Substitutions in a nanobody modelled against an SH3b domain-containing protein

The target is an SH3b domain-containing protein from Rhodospirillales, and the sequence used may be one domain of it.

Target sequence: MPVPVPATPAEPTPAKPVEAEKPGKLPVPRFAALRFDEVNLRVGPGPRYPIDWVYKRRDLPVEIEREFDIWRLIRAPDGARGWVGAASLTGRRTFIVTGGEATMRREANDASAAVAILEPGVIGRIRSCAAAAEWCRVQAGDYRGYLKRSQFWGTKPGEAVTP

The binder is a nanobody (VHH) of 114 residues. Numbering is sequential along each chain and follows no antibody scheme.

Starting binder: QVQLVETGGGLVQPGGSLRLSCTASGFTKSPLAMTWYRQAPGKQRELVAVIYVADGYTNYTDSVRGRFTISRDNTKNMVYLQMNSLKPEDTAVYYCNVDGSSSWGQGTQVTVSS

Here is the predicted structure of the unmutated complex.
Amino acid sequence: MPVPVPATPAEPTPAKPVEAEKPGKLPVPRFAALRFDEVNLRVGPGPRYPIDWVYKRRDLPVEIEREFDIWRLIRAPDGARGWVGAASLTGRRTFIVTGGEATMRREANDASAAVAILEPGVIGRIRSCAAAAEWCRVQAGDYRGYLKRSQFWGTKPGEAVTP
Amino acid sequence: QVQLVETGGGLVQPGGSLRLSCTASGFTKSPLAMTWYRQAPGKQRELVAVIYVADGYTNYTDSVRGRFTISRDNTKNMVYLQMNSLKPEDTAVYYCNVDGSSSWGQGTQVTVSS
Repeated sequence: MPVPVPATPAEPTPAKPVEAEKPGKLPVPRFAALRFDEVNLRVGPGPRYPIDWVYKRRDLPVEIEREFDIWRLIRAPDGARGWVGAASLTGRRTFIVTGGEATMRREANDASAAVAILEPGVIGRIRSCAAAAEWCRVQAGDYRGYLKRSQFWGTKPGEAVTP
Repeated sequence: QVQLVETGGGLVQPGGSLRLSCTASGFTKSPLAMTWYRQAPGKQRELVAVIYVADGYTNYTDSVRGRFTISRDNTKNMVYLQMNSLKPEDTAVYYCNVDGSSSWGQGTQVTVSS
């Protein structure tokens, strides 16, 4: 059974003030997000490896599966996997709405008033999640509130996310 | 287990068009994204196009941008790849996939030859 590694040419990432993920200090796997509007995925951990995919989706949540030096093997929510430079990632936590419309609520319960209805595919910020909590504090655009983990992708089950 | 069936391949002349179809079934949860890959002889399988199921976001590898269009039937788990202005370099077996699963169909052969 073939296991594809997507290939796409792309631009080098520019230097910017960023919290690059340091090797060996943080757990693997872990979530991160794409830092730029254009991020190159390579077939291997190094600048000589061909670029096989280019994401054009800033803040897309991704899961870091491996680290090698400044390189990170990431998995995107669409199943694409590839190596990116750590500077192309941010530790800022984001989510993507999955499965259907999601309801952002004023309080962390089903009875509280809706603040916003988020279309599937909407990307927003995870502001915090308590360990094992069903609801996370989130922000999408100008709206802030609580969203159920079951309605988005961007955290491991029960994962605490600190501000 | 996910099952994938690709159809619509064939032999065409350069500049021609083909429309590929993929039926996906056997999901335990709603897919987030559906993709097309292709594999030319002696080469690794490469990602060609993606569509996110819920919001319709699409992306393409540069060599096909503007020529290929990925789309989906909202009432079915079917994904399509409209391939226009075909070039010999597009010759490959085309595969669809769901969320990067390890399940693959047989693929459908596209041959572009003068």

The site spans a target strand carrying W53 and V54 and loops carrying R57, P77, D78 and P120. The binder meets it mainly through CDR1, CDR2 and framework residues L47 and T61. All structures and outcomes here are computed predictions, not measurements. Each step is made on, and compared with, the best design so far, called the reference.

Step 1 is G100->F in CDR3, where the glycine grazes target D78 and G79. Predicted affinity shows a large loss, and no reliable pose is found. A large hydrophobic ring probably fits poorly against this acidic loop.

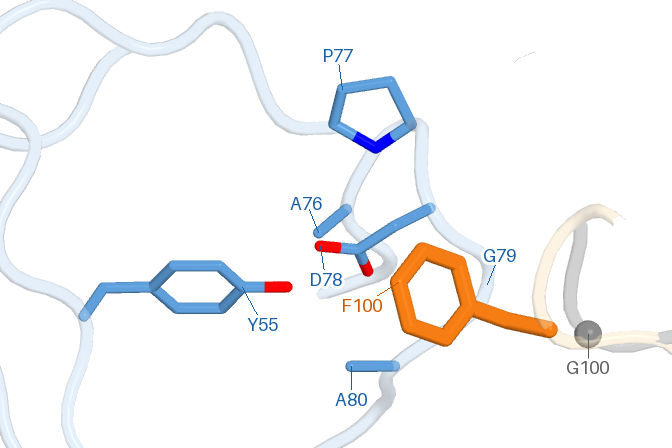
G100->F overlaid on the reference pose near target D78 and G79, with the old side chain gray, the new one orange and target residues blue. Each close-up shows one of several predicted models, with close polar atoms joined by dashes; the text counts only contacts that most of the models share.

Step 2 combines T35->I in CDR1, Y57->S in CDR2 and D99->R in CDR3. Binder T35 lies at the edge of target D78, binder Y57 rests on target R57, and binder D99 brushes target P77, D78 and G79. Modelled affinity falls steeply, with no dependable pose. Serine gives up the ring that meets the arginine, but the three effects cannot be separated.

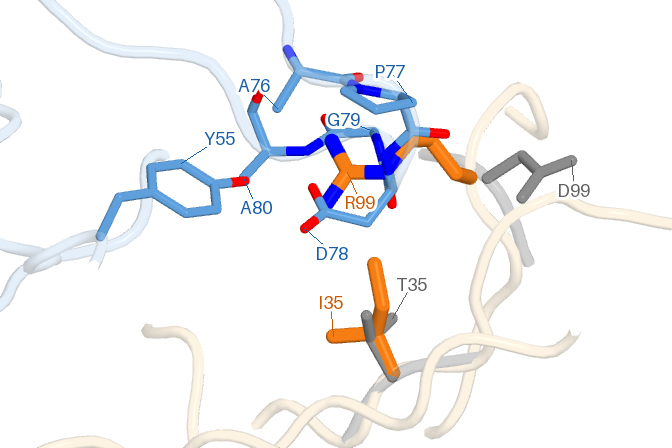
D99->R and T35->I overlaid on the reference pose near target P77, D78 and G79.

Step 3 makes L32->E and T35->K in CDR1 and Y52->M in CDR2. Binder L32 sits against target P77, T35 skims target D78, and Y52 both presses on and hydrogen-bonds to that aspartate. The predicted effect on binding is strongly unfavorable, and the pose is uncertain. A hydrophobic contact and a hydrogen bond are both at stake, so the cause is ambiguous.

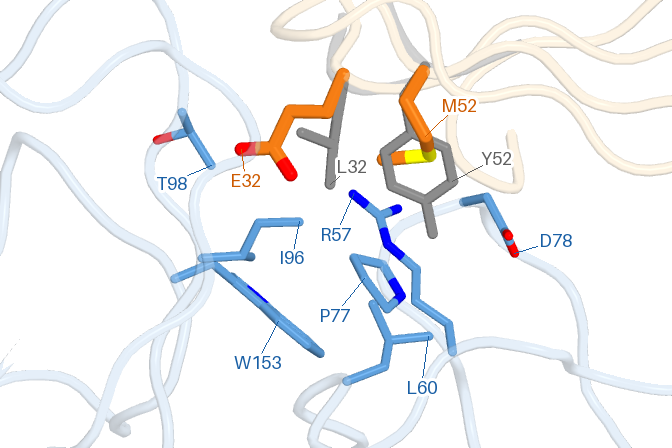
Y52->M and L32->E overlaid on the reference pose near target R57, P77 and D78.

Step 4 is D55->G, which removes a CDR2 salt bridge to target R57. The computed stability of the complex is about unchanged, and the reference is retained. The glycine makes no lasting target contact, which suggests that the salt bridge contributes little on balance.

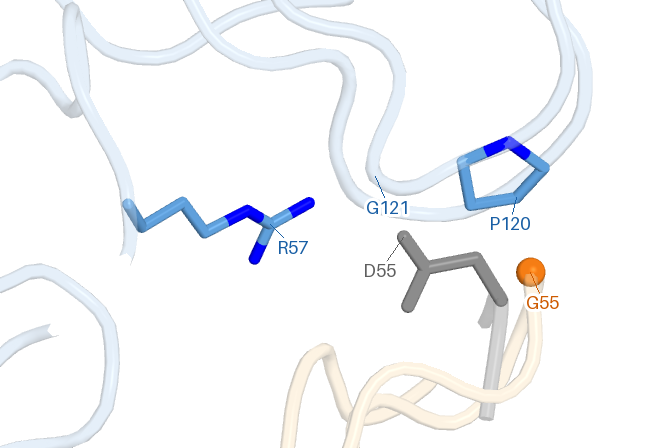
D55->G with target R57, P120 and G121.

Step 5 is Y52->M alone, replacing the tyrosine that hydrogen-bonds to target D78. The variant is expected to be a far looser binder and has no convincing pose. Methionine offers neither a ring nor a hydroxyl, and this substitution could by itself account for step 3.

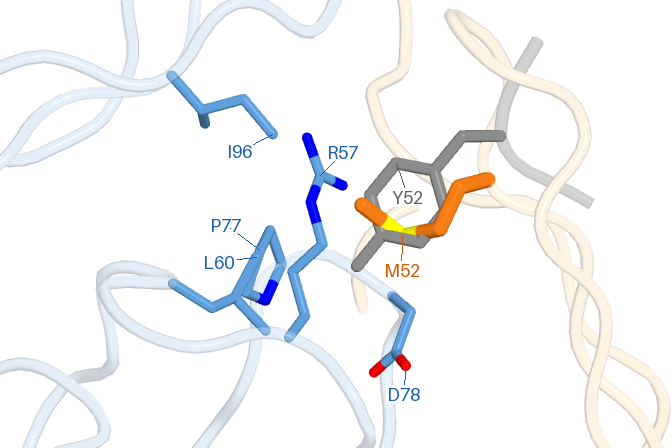
Y52->M with target R57, P77 and D78.

Step 6 joins T35->D, D55->R and G100->L. Binder T35 and G100 lightly touch the target's D78 loop, while D55 pairs with target R57. The prediction shows a large loss of affinity and no settled pose. Like charges now plausibly face each other at both D78 and R57, and leucine adds hydrophobic bulk beside the loop. Any of these could be responsible.

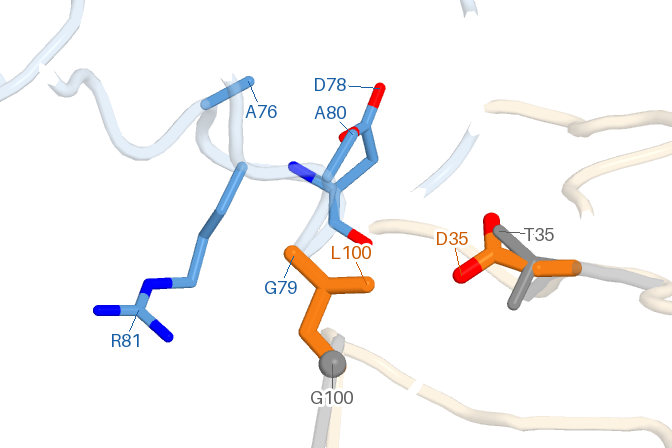
G100->L and T35->D overlaid on the reference pose near target D78, G79 and A80.

Step 7 is N59->R in CDR2. The asparagine lies against target W53 and hydrogen-bonds to the backbone of target V54. With arginine, predicted affinity drops sharply and the binder cannot be placed reliably. A short amide suits an exposed strand edge, whereas a long, charged side chain probably overshoots it.

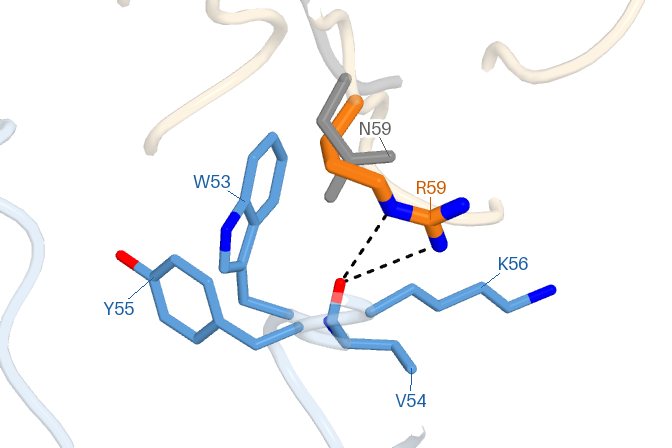
N59->R with target W53, V54 and K56.

Step 8 is Y52->F, which deletes only the hydroxyl from the tyrosine bonded to target D78. The modelled effect on binding is unfavorable. The pose shifts, and the phenylalanine contacts target R57, D78 and I96 without the hydrogen bond. The loss is smaller than with methionine, suggesting that ring and hydroxyl both contribute.

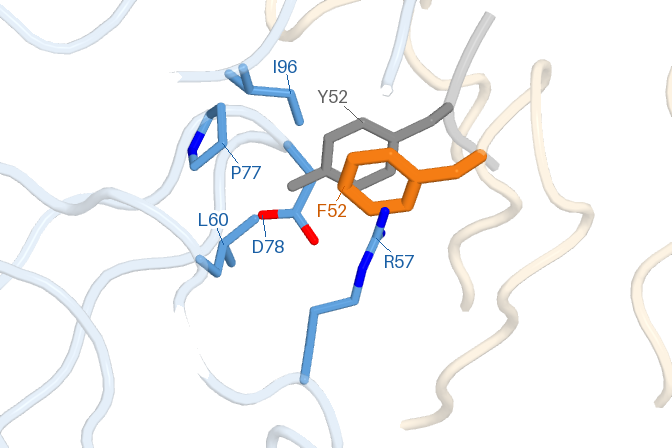
Y52->F with target R57, D78 and I96.

Step 9 puts Y52->L at the same position against target D78. The complex is computed to be greatly destabilized, with no trustworthy pose. Leucine behaves like methionine, so hydrophobicity alone appears not to replace the aromatic ring.

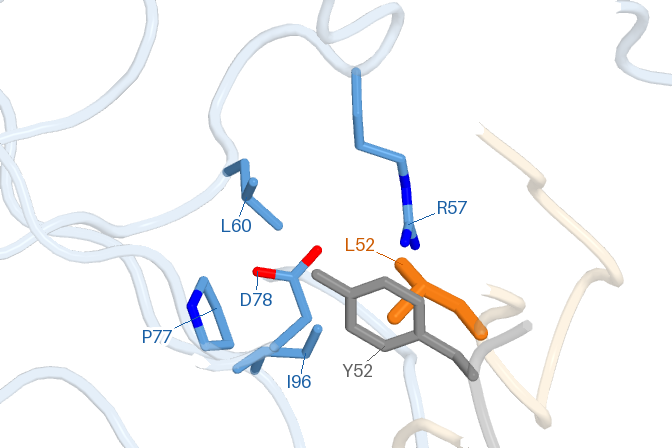
Y52->L with target R57, D78 and I96.

Step 10 combines D55->V, Y57->E and D99->Y. Binder D55 and Y57 both engage target R57, and D99 skirts target P77 to G79. The variant is predicted to bind far more loosely, and its pose is unresolved. A glutamate within possible reach of the arginine does not sustain the complex in this combination, though no one substitution can be blamed.

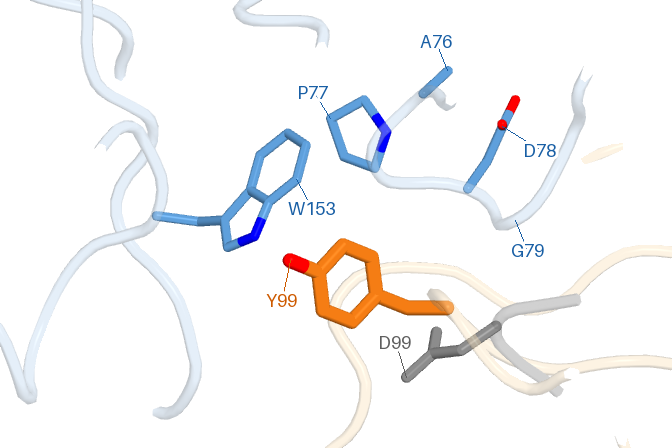
D99->Y with target P77, D78 and G79.

Step 11 is Y57->H, changing the binder ring that rests on target R57. Computed affinity shows a large loss, and no firm pose emerges. The smaller, more polar histidine may be unable to reproduce the way tyrosine meets the arginine.

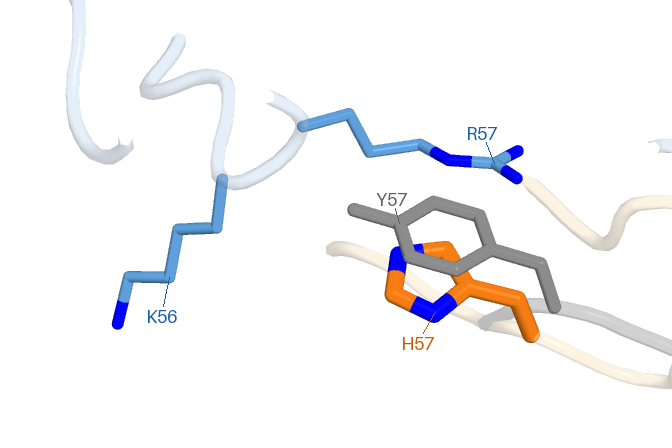
Y57->H with target K56 and R57.

Step 12 is L32->D, at the leucine lying against target P77. Predicted affinity falls a long way, leaving no credible pose. The likely reason is that a nonpolar contact with proline is exchanged for a negative charge near target D78.

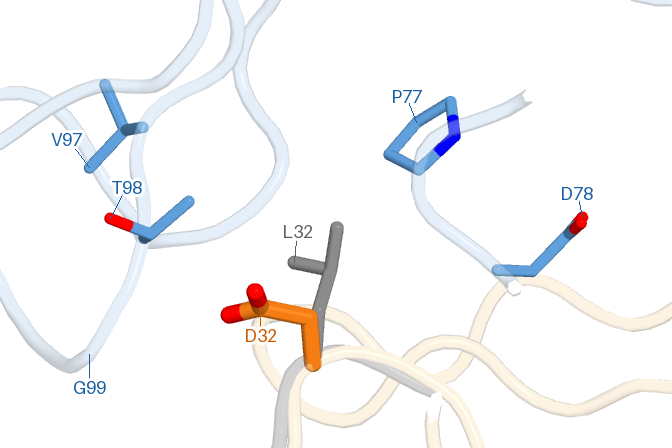
L32->D overlaid on the reference pose near target P77 and D78.

Step 13 makes S30->H in CDR1, N59->Y in CDR2 and S102->M in CDR3. Binder S30 just reaches target G99, N59 holds the target strand at W53 and V54, and S102 has no persistent contact. The expected effect on binding is very unfavorable, and the pose is undetermined. Loss of the asparagine's backbone hydrogen bond would fit step 7, but it is not isolated here.

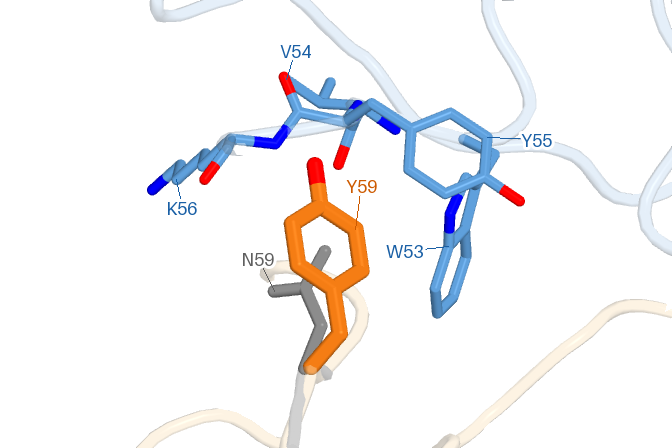
N59->Y overlaid on the reference pose near target W53 and V54.

Step 14 combines Y52->W, D55->G and D99->N. The old residues respectively bond to target D78, pair with target R57 and graze target P77 to G79. Together the substitutions destabilize the modelled complex. The tryptophan keeps a hydrogen bond to D78 and contacts target R57, L60, D78 and I96. The glycine has no stable contact, and the asparagine touches the loop as lightly as the aspartate did. Since D55->G is neutral alone, the cost probably comes from the larger ring or from D99->N, but the contacts do not explain it.

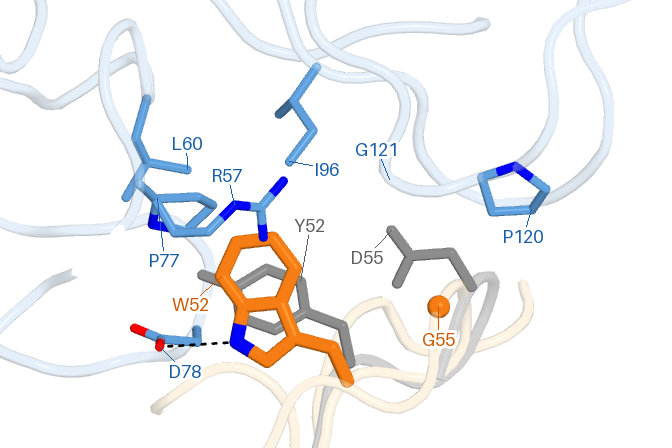
Y52->W and D55->G with target R57, L60, D78 and I96.

Step 15 is Y57->F, which keeps the ring on target R57 but removes its hydroxyl. The variant is predicted to be a much looser binder, with no reliable pose. Taken with histidine, this points to a need for the whole tyrosine, although its contact with the arginine does not reveal why the hydroxyl matters.

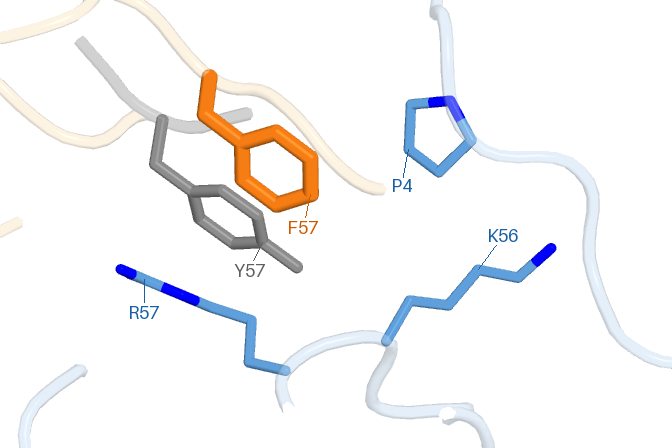
Y57->F with target K56 and R57.

Step 16 is M34->Y, at a CDR1 position with no consistent target contact. Predicted affinity shows a gain, and the variant becomes the reference. The tyrosine does not engage the target either, so contacts offer no explanation. This position usually faces the nanobody core, and the larger side chain may alter how CDR1 is held.

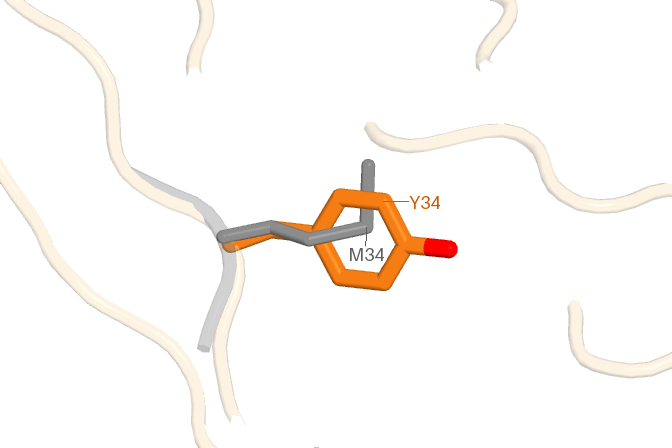
M34->Y, with no target residue near enough to be drawn.

Step 17 is G100->N, made on the reference carrying Y34, at the binder glycine that grazes target D78 and G79. Modelled affinity rises, and the substitution is carried forward. The asparagine hydrogen-bonds to the backbone of target D78. Elsewhere, binder K29 gains a contact with target G100, binder S30 forms a backbone-to-backbone hydrogen bond with that same glycine, and binder L47 reaches target G79. Binder L32, A33 and V50 lose their contacts with target P77, D78 and W53, respectively. A compact amide can apparently use the loop backbone as phenylalanine and leucine cannot, although those were tried without Y34 and the rearranged contacts may share in the gain.

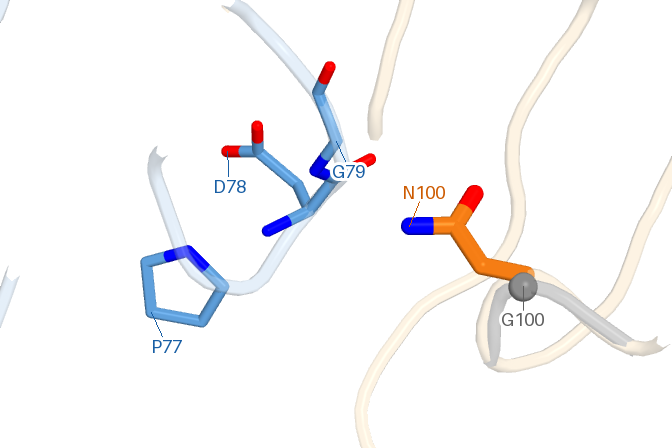
G100->N with target P77, D78 and G79, the old binder overlaid on the new pose.

Step 18 makes K29->R, S30->R and A33->L, all in CDR1. Binder K29 lies on target G99 and G100, S30 bonds through its backbone to target G100, and A33 has no regular contact. The predicted effect on binding is favorable, and all three are kept. Binder R29 retains the lysine's contacts and adds a hydrogen bond to the backbone of target G99. Binder R30 preserves the backbone bond, forms a salt bridge with target E119 and rests on target P120. Binder L33 meets target D78, and L32 now contacts P120. The longer side chains probably extend the interface to groups previously out of reach, but their individual shares are unknown.

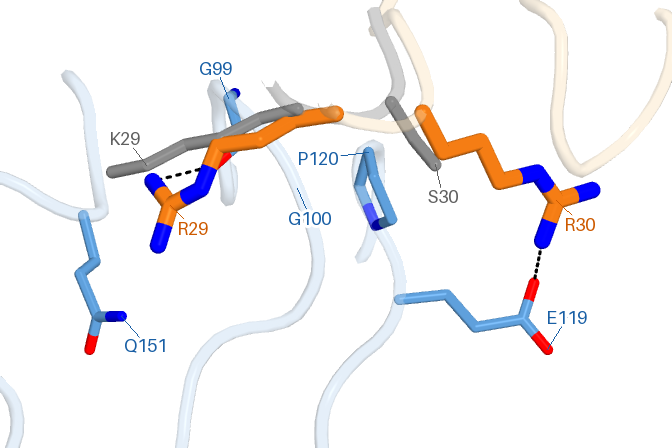
S30->R and K29->R with target G99, G100, E119 and P120.

The best design overall is that of step 18, carrying K29->R, S30->R, A33->L, M34->Y and G100->N. It is predicted to bind far better than the start, and its interface is modelled with confidence. In this model binder Y57 also hydrogen-bonds to the backbone of target K56, a possible role for its hydroxyl. Framework residues T61, D62 and R65 hydrogen-bond to target D52.

Final binder: QVQLVETGGGLVQPGGSLRLSCTASGFTRRPLLYTWYRQAPGKQRELVAVIYVADGYTNYTDSVRGRFTISRDNTKNMVYLQMNSLKPEDTAVYYCNVDNSSSWGQGTQVTVSS

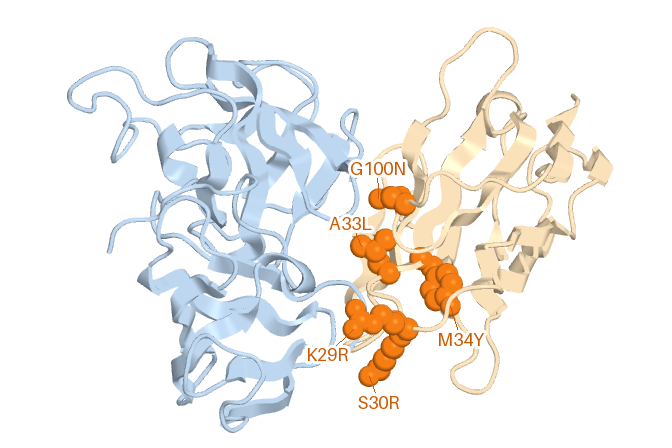
The whole final complex, with the target pale blue, the binder pale orange and side chains that differ from the start as orange spheres.

The predictions favor a binder that surrounds the target's D78 loop while holding the strand around W53. In CDR2 they favor tyrosine at 52, offering a ring and a hydrogen bond to target D78, tyrosine at 57 against target K56 and R57, and a short amide at 59 for the backbone of target V54. Framework L47 and T61 cover target W53, though neither was varied. The salt bridge from binder D55 appears dispensable. In CDR3, asparagine at 100 suits the loop backbone. In CDR1 the predictions favor leucine at 32, tyrosine at 34 and, as a set, arginines at 29 and 30 with leucine at 33, the arginines reaching target G99, G100 and E119. They weigh against replacing the tyrosines at 52 and 57, even with other aromatics, and against a long or bulky side chain at 59, an acid at 32 or a large hydrophobic residue at binder position 100.